Reading a minibinder interface with a Klebsiella RCK domain

The starting design is a helical minibinder of 94 residues, modelled against the RCK C-terminal domain of the putative transport protein KPN78578_40470 from Klebsiella pneumoniae.

Target: RFEESSGNGHAHLHTINVRVENPNLNQMAIQDVPMLNNDNIVCSRLKRGELLMVPAPGTLIQAGDLLHLVGRPEDLHNAQLVIGQ

Starting design: NEKEKLETILKLLKIINENEEIPEKILEKMTKKIAKSLKKLNKKYLKKVIEILEKLYEKYQKIALKSSEDDINADIKIYYLKYLIRKAKKLAKQ

This is the structural model for those sequences.
Amino acid sequence: RFEESSGNGHAHLHTINVRVENPNLNQMAIQDVPMLNNDNIVCSRLKRGELLMVPAPGTLIQAGDLLHLVGRPEDLHNAQLVIGQ
Amino acid sequence: NEKEKLETILKLLKIINENEEIPEKILEKMTKKIAKSLKKLNKKYLKKVIEILEKLYEKYQKIALKSSEDDINADIKIYYLKYLIRKAKKLAKQ
């Protein structure tokens, strides 16, 4: 969380784009996805083919979706490992 | 005292709303002050602040959608606003 990481000095919020490549996450609501079901990461946009949208917690992700994630580098790295590779 | 804390929250949220770019360290400090002030509010004031926070959150989600991927100003605000919404809702349940 940002309070704990502020004590470490160098953690800053970053963004990454992660493609949903883990087939176990297909048709899962964002609020239920590991690493996205907490306060440490926010998904600020979702691209599905040519469509760009603002996701809601109940939005179902699909394999191939591109998720724009906001968080600290360590949290984003872990999310990338779970969601996309 | 509660009115003073509410006024502090609203003033800080107005600054967040009116400034396109806020250095992350400053936004984090403002967020911590808002969070501390939220703890001092009764449930009526908390519900009012939640409504304002959710409107700001939705505003910046739309801005982020239109922003270049290199421009993370709206994304940073979304991150901290979501934290404040969750904090305020938890306090309102107590």

The binder's fourth helix lies across the target's strands and neighbouring loops. Its third helix meets target residues L52 to V54, the loop between these helices reaches R45 and N17, and its second helix touches F2, H12, L13 and R72. Each design below makes replacements in the current lead, initially this sequence, and is compared with it. All structures and outcomes here come from prediction, not experiment.

Q: Is it true that S67K, in the binder's loop, would leave binding unaffected?

A: Yes, predicted binding is essentially unaffected. Serine and lysine both hydrogen-bond to target R45 through their backbone, which needs no particular side chain. The lead stays.

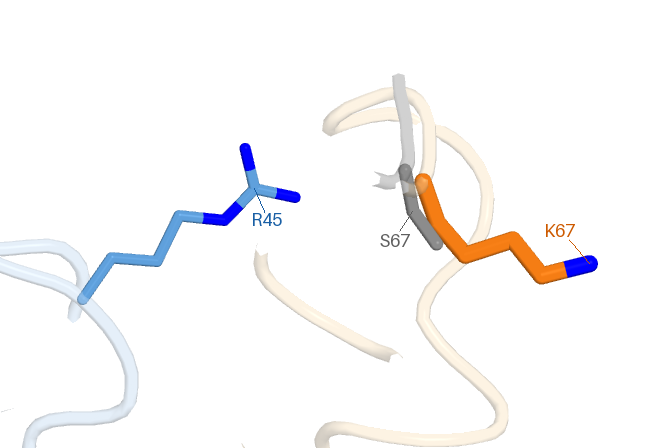
S67K near target R45, with the old side chain gray, the new one orange and target residues blue. In every panel, a dashed line is a polar contact in that particular model; a bond that most other predictions lack is treated as absent in the text.

Q: How would E24Y, in the second helix, change the interaction?

A: It is predicted to weaken it. Glutamate touches target H12 and L13 and hydrogen-bonds to the L13 backbone. Tyrosine meets H10 and H12 instead, bonding to H12, which seems a poor exchange for the hold on L13. It is set aside.

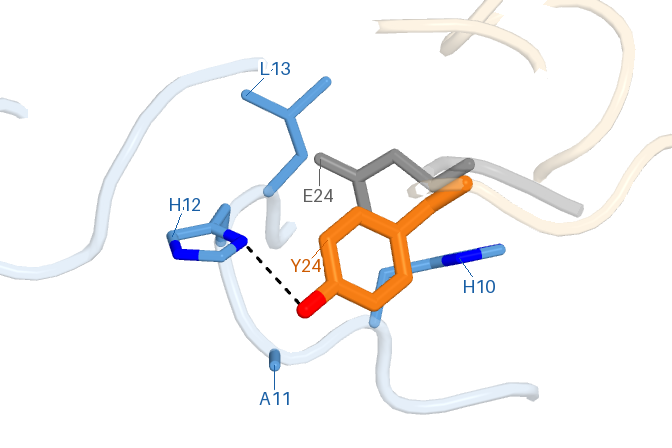
E24Y with target H10, A11, H12 and L13.

Q: How's binding affected by Y80R, in the fourth helix?

A: Negatively, in the model, so tyrosine stays. Its ring rests against target F2 and L13, whereas arginine only grazes L13. A flexible, charged side chain probably suits these nonpolar neighbours less well.

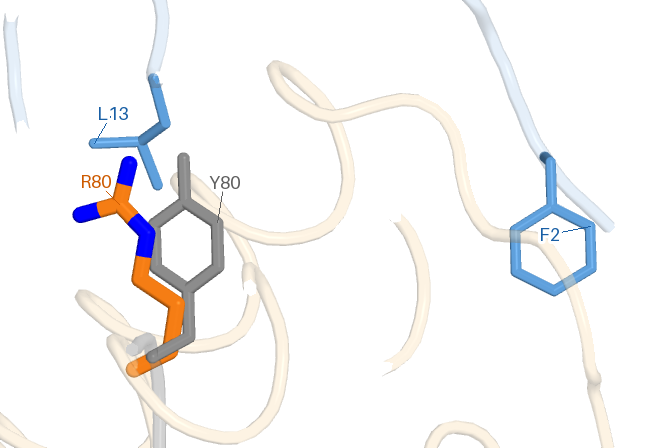
Y80R with target F2 and L13.

Q: Would A64M, in the third helix, strengthen the binder's grip?

A: No, predicted binding stays roughly where it was. Methionine keeps alanine's backbone hydrogen bond to target R45 and also leans against that residue. Binder S67 loses its own bond to R45, however, so gains and losses may cancel. Alanine remains.

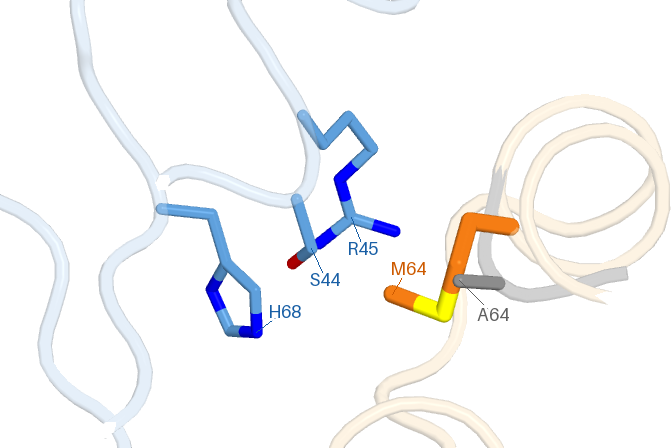
A64M with target S44, R45 and H68.

Q: Is it true that K11E, in the first helix, would leave binding unaffected?

A: Yes, it is expected to make little difference. Neither side chain has a lasting contact with the target, which likely explains why reversing the charge is tolerated. The lead is unchanged.

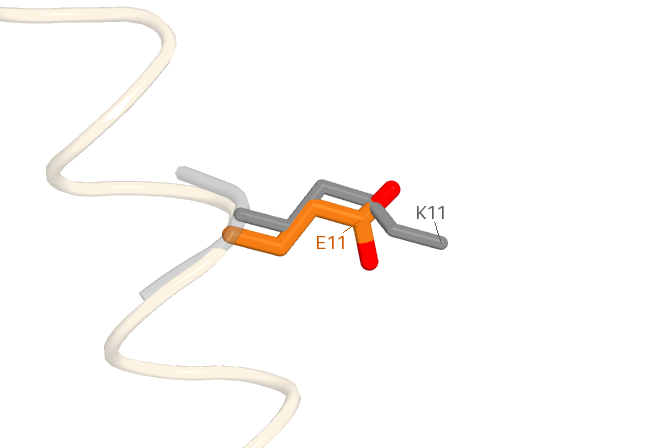
K11E, with no target residue close enough to draw.

Q: How would K82I, in the fourth helix, change the interaction?

A: The prediction is that it would weaken it. Both residues touch target V42, so a more hydrophobic side chain adds no new partner. Binder R86 also stops nestling against target D39, though that hardly explains the drop. Isoleucine is not kept.

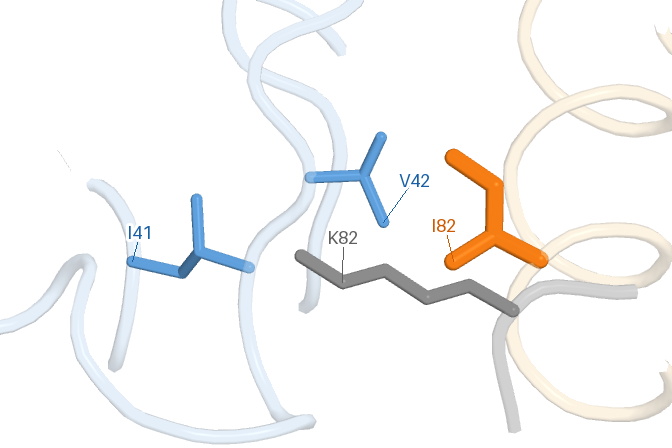
K82I with target I41 and V42.

Q: How's binding affected by L65V, in the third helix?

A: It isn't, really, as modelled. Leucine covers target L52, M53 and V54. The shorter valine misses M53 but reaches the others, which apparently suffices. Leucine stays in the lead.

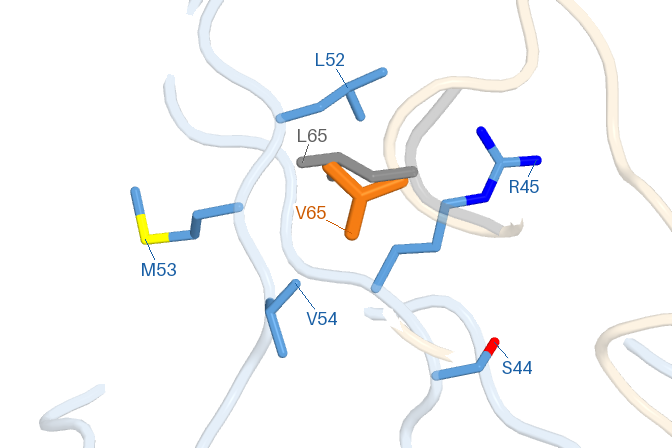
L65V with target S44, R45 and L52 to V54.

Q: Would I72V, in the fourth helix, strengthen the grip?

A: No, it weakens the predicted grip and is dropped. Isoleucine reaches target T15, while valine, a carbon smaller, has no persistent contact. Binder S67 also loses its bond to R45. Reach may matter, but A64M loses these same contacts without penalty, so the explanation is incomplete.

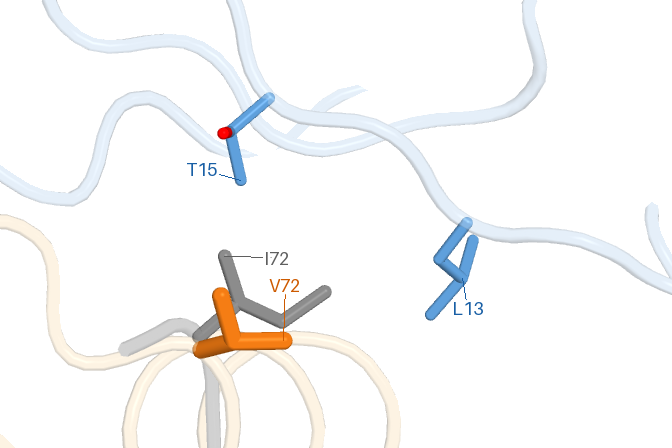
I72V with target L13 and T15.

Q: Is it true that K82H would leave binding unaffected?

A: No, predicted binding would rise sharply, and this design becomes the current lead. Histidine keeps the contact with target V42 and adds a hydrogen bond to the N38 backbone. Binder I78 now meets target S44, and binder R86 bonds to N37, although the S67 and I72 contacts lapse. A compact polar ring may suit this boundary between strand and loop, offering both a flat face and hydrogen bonding, which isoleucine cannot.

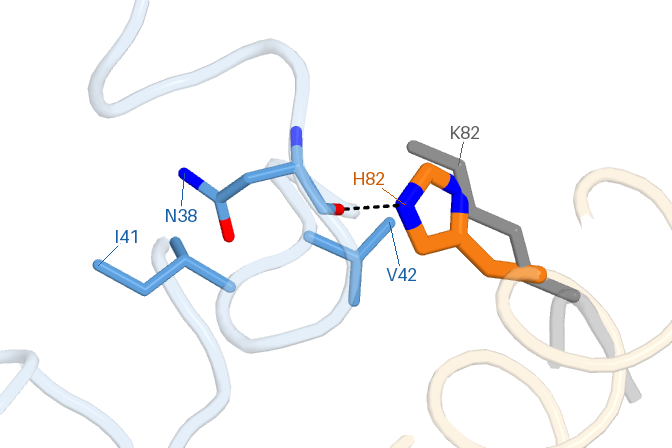
K82H with target N38, I41 and V42.

Q: How would E24W together with R86K, in the second and fourth helices, change the interaction?

A: They are predicted to weaken it greatly, and neither is kept. Tryptophan touches target A11 and H12 but gives up glutamate's bond to the L13 backbone and its salt bridge with R72. Lysine preserves the salt bridge with target D39 but loses arginine's contacts with N37 and N38. Either replacement, or both, could be responsible.

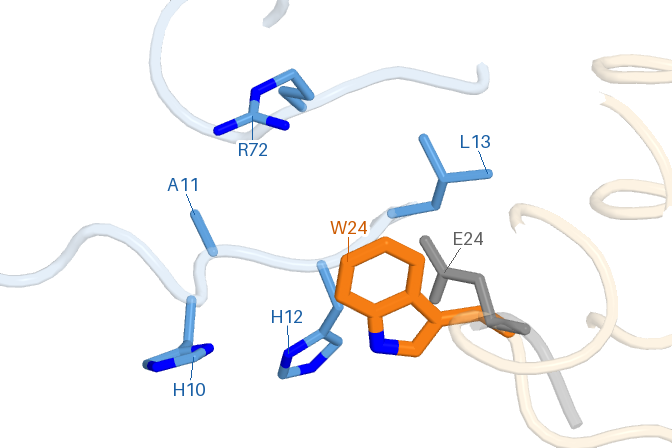
E24W with target H10 to L13 and R72.

Q: How's binding affected by S67K, now that the lead carries H82?

A: Positively, by prediction, making this the current lead. Serine has no stable contact in this background, and lysine restores the backbone bond to target R45. Binder Y57, Q61 and E69 also gain contacts with target V42, P55 and N17, respectively. Lysine may act indirectly by settling the loop. A replacement that is neutral in one background can help in another.

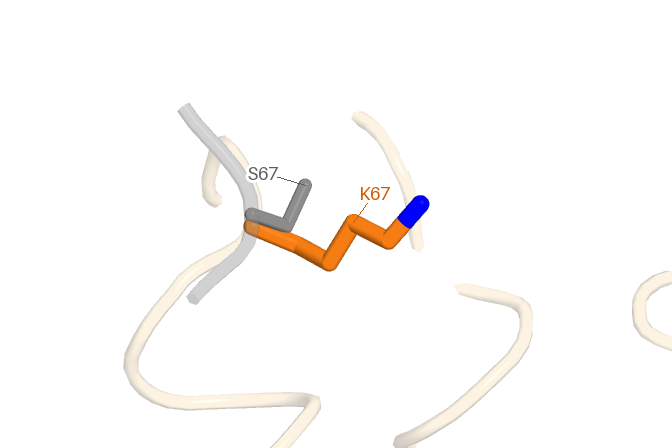
S67K, with no target residue near enough to be drawn.

Q: Would Q61L together with K62W, both in the third helix, strengthen the grip?

A: Yes, the pair strengthens predicted binding, and both enter the lead. Leucine gives up glutamine's hydrogen bond to the target's P55 backbone but keeps V54 and adds S44. Tryptophan lies against V54, which lysine only brushes, and binder E69 gains a salt bridge with target R45. Better nonpolar cover of V54 is a plausible cause, though neither replacement can be credited alone.

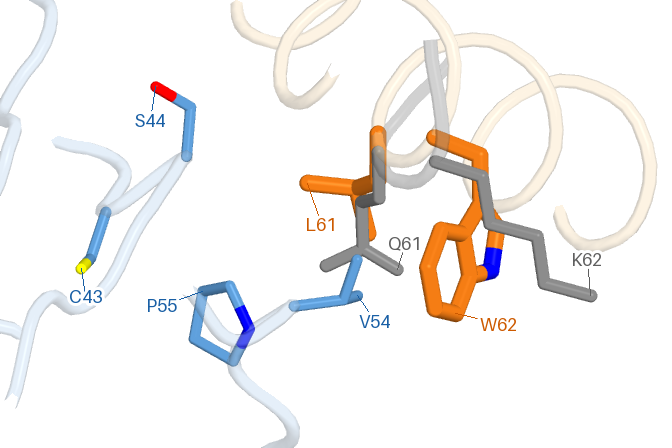
Q61L and K62W with target C43, S44, V54 and P55.

Q: Is it true that K90H, late in the fourth helix, would leave binding unaffected?

A: Yes, the computed result is much the same. Lysine only skims target D39 and histidine makes no regular contact, so there seems little to lose. The lead keeps lysine.

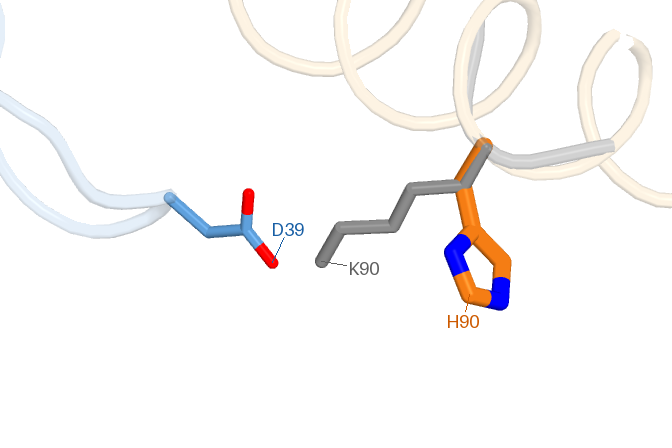
K90H with target D39.

Q: How would Y79F, in the middle of the fourth helix, change the interaction?

A: It likely wouldn't change it, according to the model. Both rings sit among target L13, N40, V42, V70 and G71, suggesting that the hydroxyl is dispensable. Tyrosine stays.

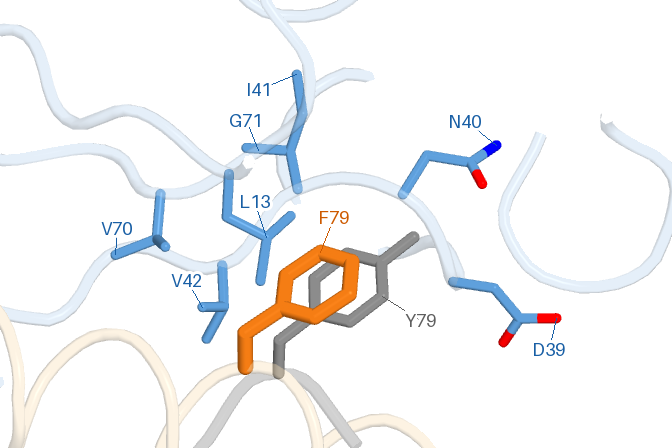
Y79F with target L13, N40, V42, V70 and G71.

Q: How's binding affected by Y79D?

A: Very negatively, in the prediction, and it is discarded. The binder can no longer be placed reliably on the target, so no new contacts can be described. Aspartate removes the ring and would put a charge against the largely nonpolar patch of target L13, V42 and V70, probably a costly combination.

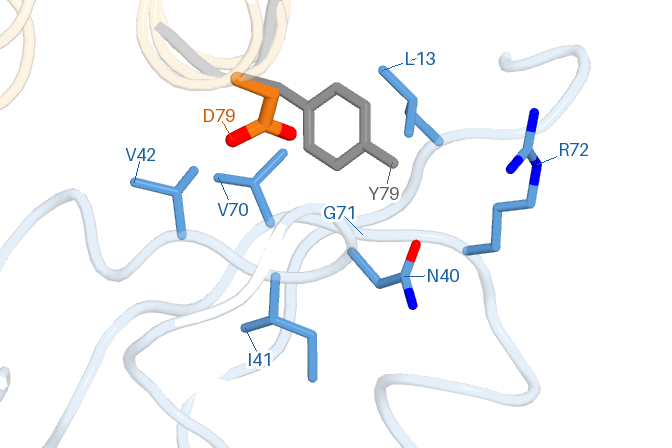
Y79D laid onto the earlier design's pose, with target L13, V42, V70 and their neighbours.

Q: Would E69N in the loop, together with Y79E, strengthen the grip?

A: No, the predicted grip is far weaker, again without a dependable placement, and neither is kept. In the lead, binder E69 bonds to target N17, pairs with R45 and touches H68; neutral asparagine cannot make that salt bridge. Y79E resembles Y79D and could account for the result, so the effect of E69N is unknown.

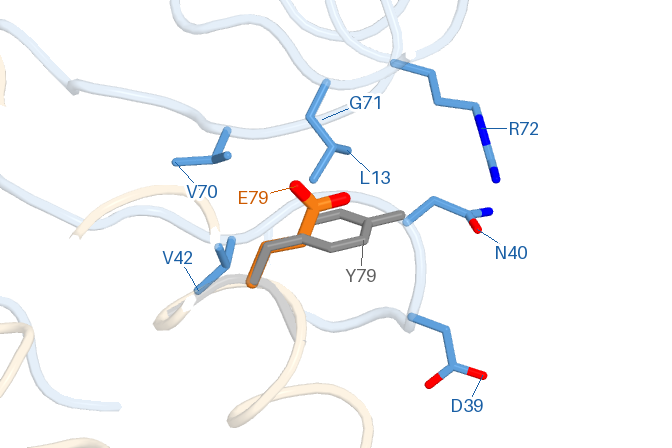
Y79E laid onto the earlier design's pose, with target L13, N40, V42, V70 and their neighbours.

Q: Is it true that Y80H would leave binding unaffected?

A: Yes, modelled binding is about level, and the lead stands. Histidine makes only glancing contact with target L13, while binder H82 gains a bond to the target's I41 backbone. Arginine's contact is equally faint yet it fares worse, perhaps because of its charge, or because the earlier tyrosine also has target F2 to lose.

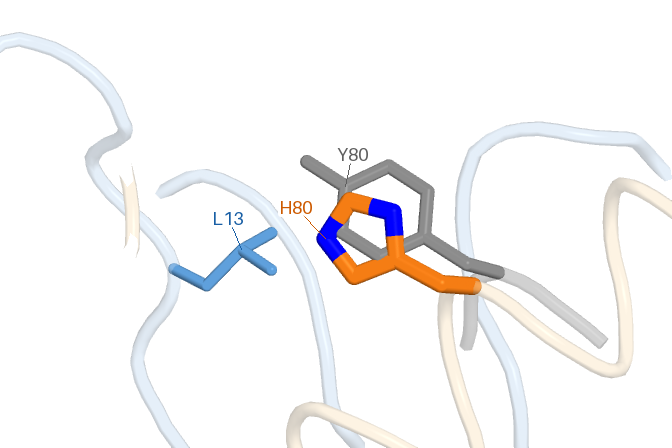
Y80H with target L13.

The best design overall carries Q61L, K62W, S67K and K82H. Its predicted binding is far better than the starting design's, and its interface is modelled with confidence.

Final design: NEKEKLETILKLLKIINENEEIPEKILEKMTKKIAKSLKKLNKKYLKKVIEILEKLYEKYLWIALKKSEDDINADIKIYYLHYLIRKAKKLAKQ

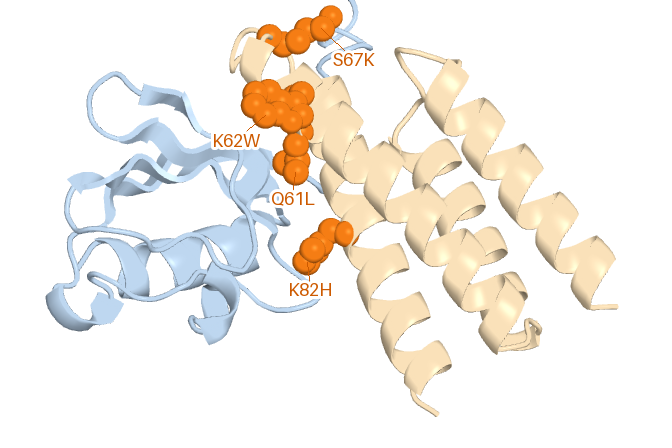
The final complex, with the target pale blue, the binder pale orange and side chains that differ from the start as orange spheres.

The predictions favor an aromatic ring, tyrosine or phenylalanine, at binder position 79, set against target L13, V42 and V70. At 82 they favor histidine over lysine or isoleucine beside target V42, although its bond to N38 does not persist in the final model. They also favor leucine and tryptophan together at 61 and 62 over target V54, isoleucine rather than valine at 72, and lysine at 67 once H82 is present.

Around this core, the favored design keeps polar partners: binder E24 for the target's L13 backbone, E69 for N17 and R45, D75 for S44, and R86 for N37 and D39. Of these, only E24 is tested alone. Binder positions 11, 64, 65 and 90 tolerate the replacements tried. The predictions argue against an acid at 79, arginine at 80 and a bulky aromatic at 24.